# Shaping a minibinder for a MarR family regulator

The target, a MarR family transcriptional regulator from Betaproteobacteria: MSQGSTDTPTLSNLLCYALYSSSLAMSRVYRPLLAGLSLTYPQYLVLMVLWTQDGLTVSDIGESLSLNSATLTPLLKRMETTGYIHRARSSDDERQVVVSLTGKGQQTRHESARIMACISEASGLSDKKMAEMCLQLNSLRDHLNQTA

The starting minibinder, 94 residues long: SARKRRILRKAKEYIDDFENGVADKLDDDDRRDFLAFIKDLRKSIRDGVRAGDPDQGQFISFYYIIMDFLGDDPDLLQKLDDAFLKLFILLARN

The predicted pose of the binder on its target:
Amino acid sequence: MSQGSTDTPTLSNLLCYALYSSSLAMSRVYRPLLAGLSLTYPQYLVLMVLWTQDGLTVSDIGESLSLNSATLTPLLKRMETTGYIHRARSSDDERQVVVSLTGKGQQTRHESARIMACISEASGLSDKKMAEMCLQLNSLRDHLNQTA
Amino acid sequence: SARKRRILRKAKEYIDDFENGVADKLDDDDRRDFLAFIKDLRKSIRDGVRAGDPDQGQFISFYYIIMDFLGDDPDLLQKLDDAFLKLFILLARN
Repeated sequence: MSQGSTDTPTLSNLLCYALYSSSLAMSRVYRPLLAGLSLTYPQYLVLMVLWTQDGLTVSDIGESLSLNSATLTPLLKRMETTGYIHRARSSDDERQVVVSLTGKGQQTRHESARIMACISEASGLSDKKMAEMCLQLNSLRDHLNQTA
Repeated sequence: SARKRRILRKAKEYIDDFENGVADKLDDDDRRDFLAFIKDLRKSIRDGVRAGDPDQGQFISFYYIIMDFLGDDPDLLQKLDDAFLKLFILLARN
């Protein structure tokens, strides 16, 4: 713990800072790509979950994104207002809210290839290098979750 | 300790400045939810500093959720980025 050096990050935090700053940089690259769709980055993450499996509860989406249901509710309301999703009480359990894609939400998946191409170009990584990095980061996350 | 109190005072200052710069720009419903998340952020930071173990993963989650309230307003998003960078640097040094 350094007392006198206010501007120098410690070596013990190097990996932590790299992960944190890369996450912020990624969100900044996504912002202009998503603005034309009237989506924020976390809203885009919700779409990515639903494109994998539609008709999920708010709780299911939260588990996928490591966010609780109360945190997601205002975000999902905005996505419904802009026409990307529908929210409805489950017929099986009215305590649960089920989220499904609208036609607009389904069609927006076609933008994901363009968005991925732009992210790839901004990153300076080939598709192969990007896939390798994802595997390494997923492995790191799994190891960290076991020790937590 | 004196160090932990100083960290908490600075963190409160950064969050207060951010909250004050944003809250009156939101409609009533969004402002209420935004302020609730800011309250949760303050608690998370206090708990982490007192325990000596600030949660970096939870910090990023707050960043993404708060970002959603700001939409695509570049001035508000810049305030978010500035505030969260200051908080990260403050917490990472301790």

The site is largely helical. The binder's third helix lies against target Tyr20, Tyr41 and Thr71 and reaches a polar cluster of Thr40, Gln43 and Arg78. Its fourth helix meets target Cys16, Tyr17, Tyr20, Arg28 and Arg31, while its second touches target Thr71, Pro74 and Arg78.

All structures and binding outcomes here are predicted by a model, not measured. Each variant is built on the running best, initially the starting design, and compared with it.

## Around the target's Tyr20

What happens when Y63E puts an acid in place of a ring on the binder's third helix?

Result: The variant comes out ahead in the prediction and becomes the running best. Tyr63 lay against target Leu24 and hydrogen-bonded to Arg31; Glu63 instead touches and hydrogen-bonds to target Tyr20. Binder Met67 gains target Tyr41 and Pro42, and binder Asp81 gains target Leu24, although binder Phe84 loses its backbone bond to Tyr20. The benefit may lie in this whole rearrangement.

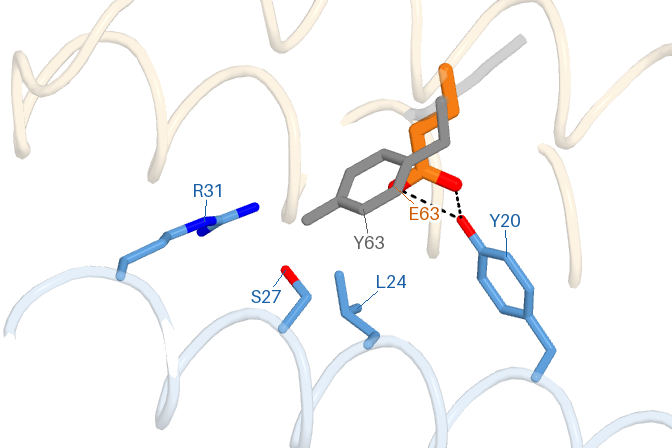
Y63E, with the old side chain gray, the new one orange, and target Tyr20, Leu24, Ser27 and Arg31 blue. Here and below, any dashes link polar atoms that lie close in one sampled model; some don't hold up in repeat predictions, and the text doesn't count them.

What about F62L/A92F, at third- and fourth-helix positions that lack lasting target contact?

Result: It scores far above the running best, and both mutations are kept. Leu62 only grazes target Thr71, and Phe92 brushes target Asn13 and Cys16. Such light contacts do not explain so large a gain.

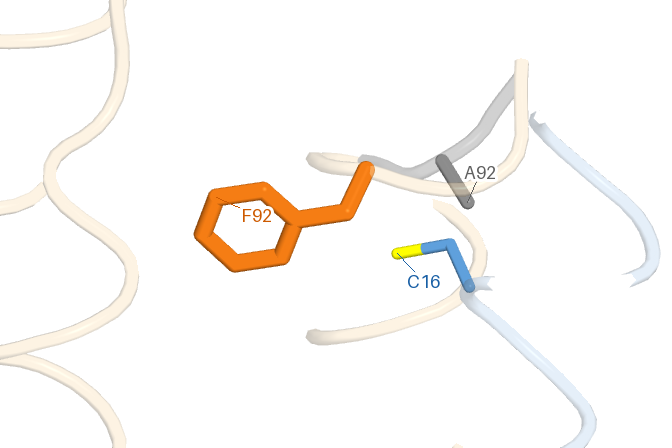
A92F beside target Cys16.

How does the binder respond to R3A/F84I, in its first and fourth helices?

Result: This variant falls far behind in the prediction and is dropped. Arg3 had no regular target partner and Phe84 only skimmed target Tyr20, yet the binder can no longer be placed reliably. The old contacts leave this unexplained.

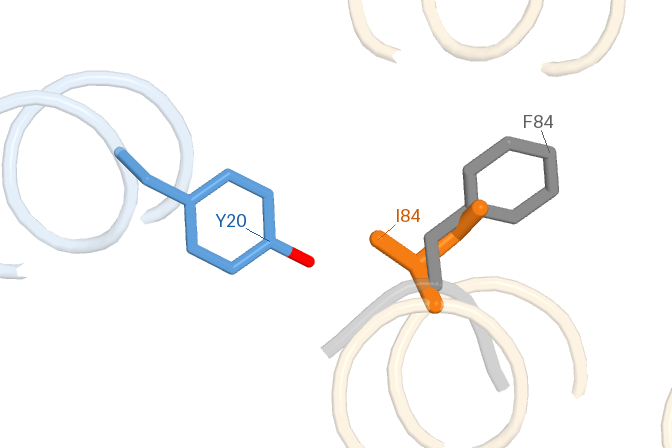
F84I beside target Tyr20.

What if F88I/F92I swaps two fourth-helix rings for branched side chains?

Result: The pair scores far below the running best and is discarded, with no dependable bound arrangement. Phe88 rested on target Cys16 and Tyr20, and Phe92 lightly touched target Asn13 and Cys16. Isoleucine is also hydrophobic, so a ring's reach or flat shape may matter at one or both positions.

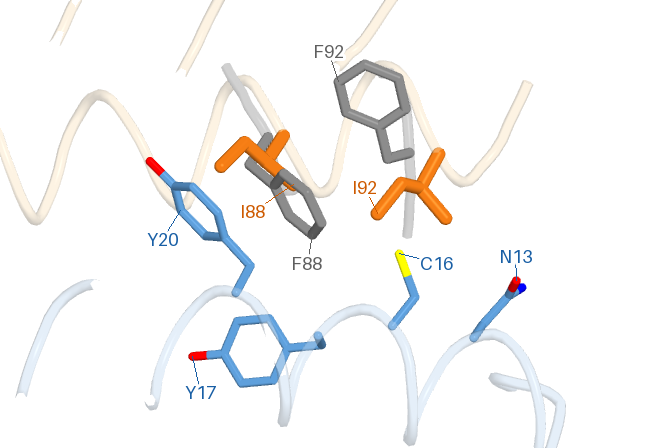
F88I/F92I laid onto the earlier design's pose, with target Asn13, Cys16, Tyr17 and Tyr20.

## The third helix and the target's arginines

Where does Y64V/F84I, replacing a ring on each of the third and fourth helices, leave the design?

Result: Far behind in the prediction, so neither mutation stays. Binder Tyr64 nestled among target Tyr41, Pro42, Leu45 and Leu67; now no convincing complex forms. Valine may be too short for that hydrophobic patch, but F84I also appeared in an earlier setback.

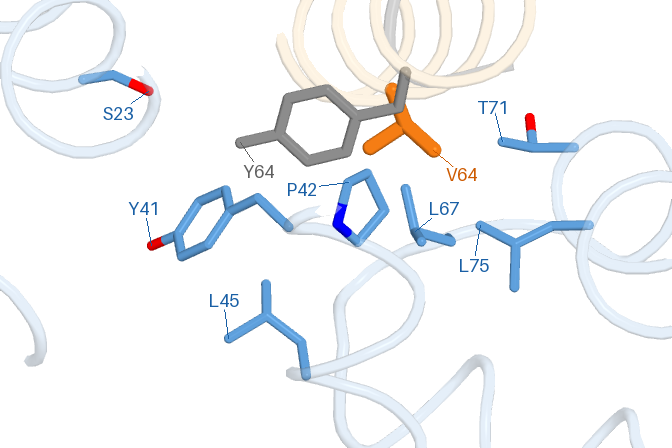
Y64V among target Tyr41, Pro42, Leu45 and Leu67.

What follows from D68I in the third helix together with L77Y in the fourth?

Result: The variant scores far below the running best and is set aside, its placement uncertain. Binder Asp68 hydrogen-bonded to target Thr40 and Gln43 and formed a salt bridge with Arg78, while binder Leu77 leaned on target Arg31. Isoleucine cannot supply those polar bonds, a plausible cost, though the bulkier Tyr77 could contribute.

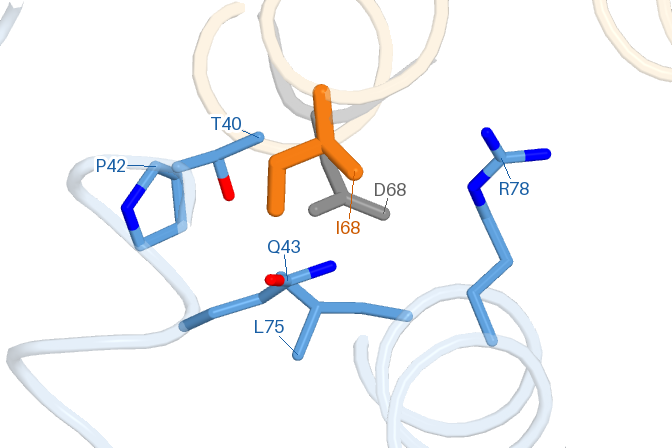
D68I laid onto the earlier design's pose, with target Thr40, Gln43, Leu75 and Arg78.

How does E63F/F69Y, wholly within the third helix, compare?

Result: It comes out far behind in the prediction and is not kept. Phe63 leaves target Tyr20 for Leu24, Tyr69 presses more closely on target Arg78, and binder Tyr64 trades target Leu45 and Leu67 for a hydrogen bond to Ser23. This resembles the starting arrangement, suggesting that a ring at 63 seats the helix less well, although F69Y is not tested separately.

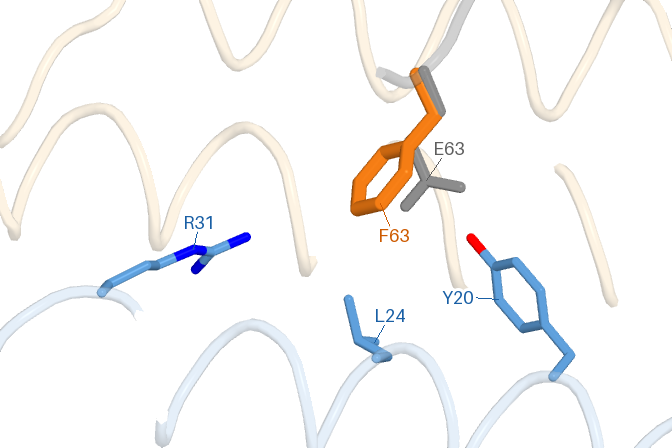
E63F with target Tyr20, Leu24 and Arg31.

And what does Y64L do alone in that helix?

Result: It scores about level with the running best, so Tyr64 stays. Leu64 retains target Tyr41, Pro42 and Leu67, missing only Leu45. A sufficiently long hydrophobic side chain apparently serves here without a ring or hydroxyl.

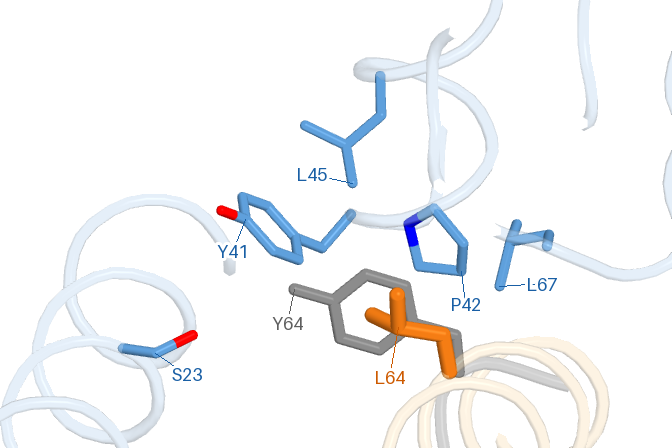
Y64L among target Tyr41, Pro42, Leu45 and Leu67.

What happens when D81E lengthens a fourth-helix acid by one carbon?

Result: The prediction puts it behind, and Asp81 remains. Glu81 preserves the salt bridges to target Arg28 and Arg31 but loses the snug fit against Leu24 and Arg28. Binder Tyr64 also loses target Tyr41, though new contacts form elsewhere. Length seems to matter even when charge is conserved.

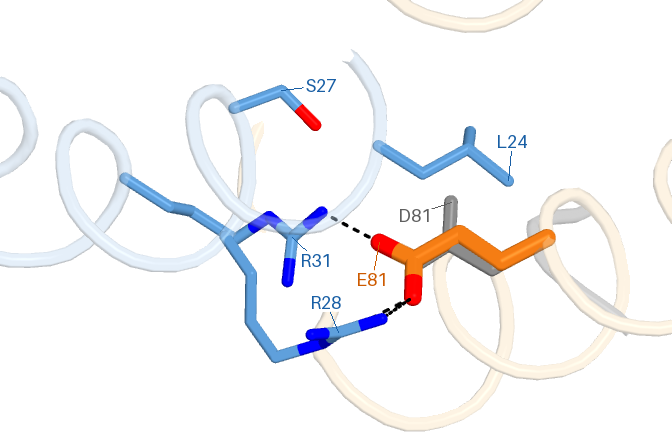
D81E with target Leu24, Ser27, Arg28 and Arg31.

## The loops and the rim of the site

What comes of S61Y/R93V, in the third helix and the binder's tail?

Result: This variant scores far below the running best and is dropped. Ser61 hydrogen-bonded to the backbone of target Asn68; Tyr61 gives that up and lies against target Leu67 and Thr71. Val93 trades a backbone bond with target Asn13 for contact with Leu11. Binder Tyr64 loses target Tyr41, perhaps because the new ring displaces the helix.

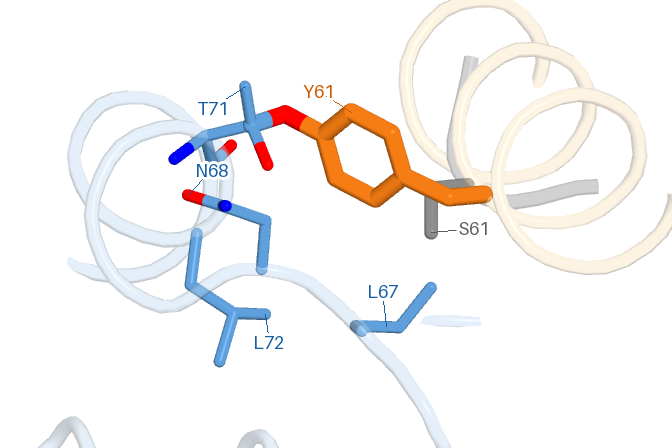
S61Y with target Leu67, Asn68, Thr71 and Leu72.

Suppose R93V is paired instead with D72N, in the loop after the third helix?

Result: D72N/R93V comes out ahead in the prediction and becomes the running best. Where Asp72 only grazed target Ala35, Asn72 settles against it and hydrogen-bonds to the backbone of target Leu39, possibly because an amide can donate a hydrogen. Val93 again meets target Leu11. Neither mutation earns sole credit, but S61Y now looks the likelier cause of the previous loss.

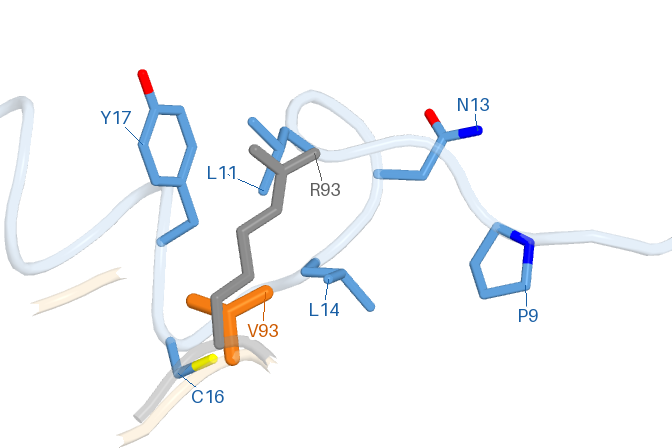
R93V near target Leu11, Asn13 and Leu14.

How does the third helix take Q58S/D68L?

Result: The variant lands far behind in the prediction and is discarded. Ser58 loses the hydrogen bond Gln58 made to target Asn68. Leu68 touches only target Leu75, abandoning Thr40, Gln43 and Arg78. Both hydrophobic replacements of binder Asp68 accompany large losses, which suggests its polar network matters, though neither is tested alone.

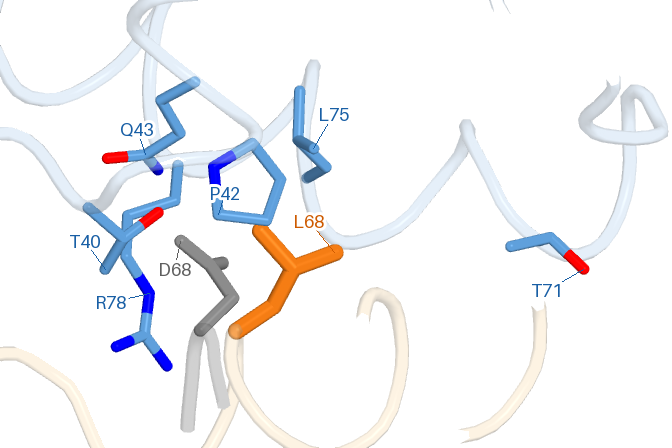
D68L with target Thr40, Gln43, Leu75 and Arg78.

What if Q58N/I65G/F69S shrinks three residues along the same helix?

Result: It scores above the running best, and all three mutations carry forward. Asn58 keeps the bond to target Asn68. Gly65 gives up close contact with target Thr71, Pro74 and Leu75, and Ser69 merely brushes target Arg78. Meanwhile binder Asp33 gains a salt bridge to Arg78, and binder Ser61 a backbone hydrogen bond to Thr71. Removing bulk may let these polar partners approach.

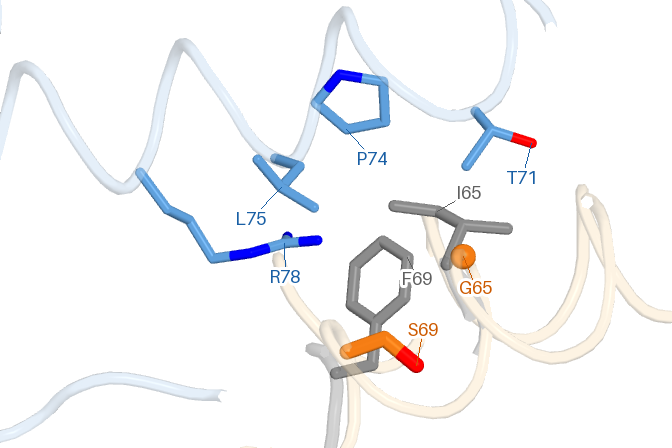
I65G/F69S facing target Thr71, Pro74, Leu75 and Arg78.

What does N72Q, a longer amide in the binder's loop, bring?

Result: The prediction is roughly a tie, and Asn72 stays. In the running best, Asn72 now contacts just target Ala35. Gln72 adds target Ser38 and a hydrogen bond to the Leu39 backbone, so extra contacts need not improve predicted binding.

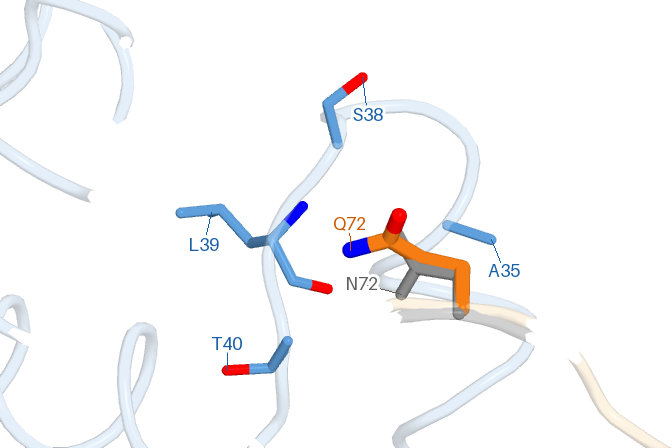
N72Q beside target Ala35, Ser38, Leu39 and Thr40.

How does N58L, turning a third-helix position hydrophobic, fare?

Result: It scores about the same, leaving Asn58 in place. Leu58 loses the hydrogen bond to target Asn68 and only skims that residue, so the bond appears dispensable.

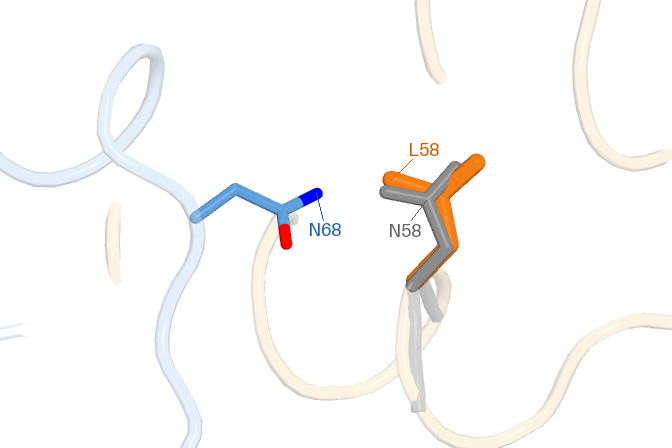
N58L beside target Asn68.

What happens when L80E/F84Y/L85Y makes the fourth helix more polar?

Result: The variant scores below the running best and is not adopted. Glu80 and Tyr84, like their predecessors, hardly reach target Arg31 and Tyr20, respectively. Leu85 lay against target Tyr17 and Tyr20; Tyr85 gains a hydrogen bond to Tyr17 but leaves Tyr20, as does binder Phe59. Uncovering that ring may be the cost, though no single mutation is isolated.

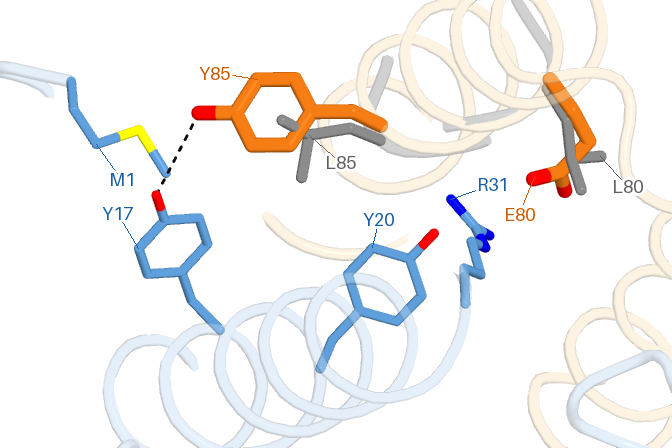
L80E/L85Y with target Tyr17, Tyr20 and Arg31.

## The whole interface

The best design overall carries Q58N/F62L/Y63E/I65G/F69S/D72N/A92F/R93V. It comes out far ahead of the start in the prediction, with a confidently modelled interface.

Its sequence: SARKRRILRKAKEYIDDFENGVADKLDDDDRRDFLAFIKDLRKSIRDGVRAGDPDQGNFISLEYGIMDSLGNDPDLLQKLDDAFLKLFILLFVN

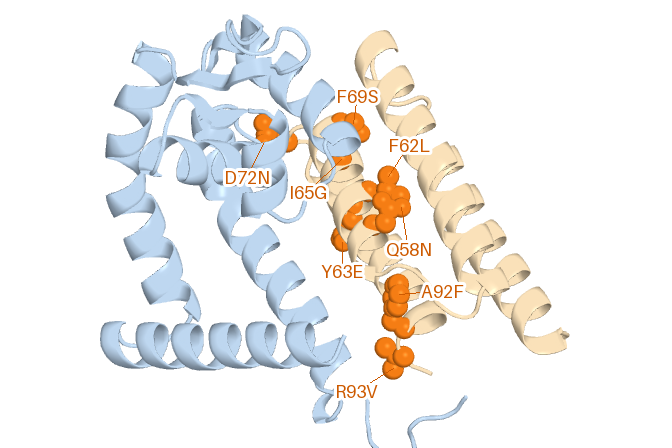
The final complex, with the target pale blue, the binder pale orange, and side chains that differ from the start as orange spheres.

What, then, does this target want? The predictions favor three well-placed binder acids: Glu63 at target Tyr20, Asp68 at target Thr40, Gln43 and Arg78, and the short Asp81 at target Arg28 and Arg31. They also favor hydrophobic cover, with tyrosine or leucine at binder position 64 against target Tyr41, Pro42 and Leu67, and binder Leu85 and Phe88 around target Tyr20.

On the binder, Leu62 with Phe92, Asn72 with Val93, and smaller residues at 58, 65 and 69 are each favored as a group, while positions 58 and 72 allow some latitude.

The predictions argue against lengthening Asp81. Less certainly, because the mutations come in combinations, they also discourage a hydrophobic residue at 68, a ring at 61 or 63, valine at 64, and isoleucine in place of the fourth helix's phenylalanines.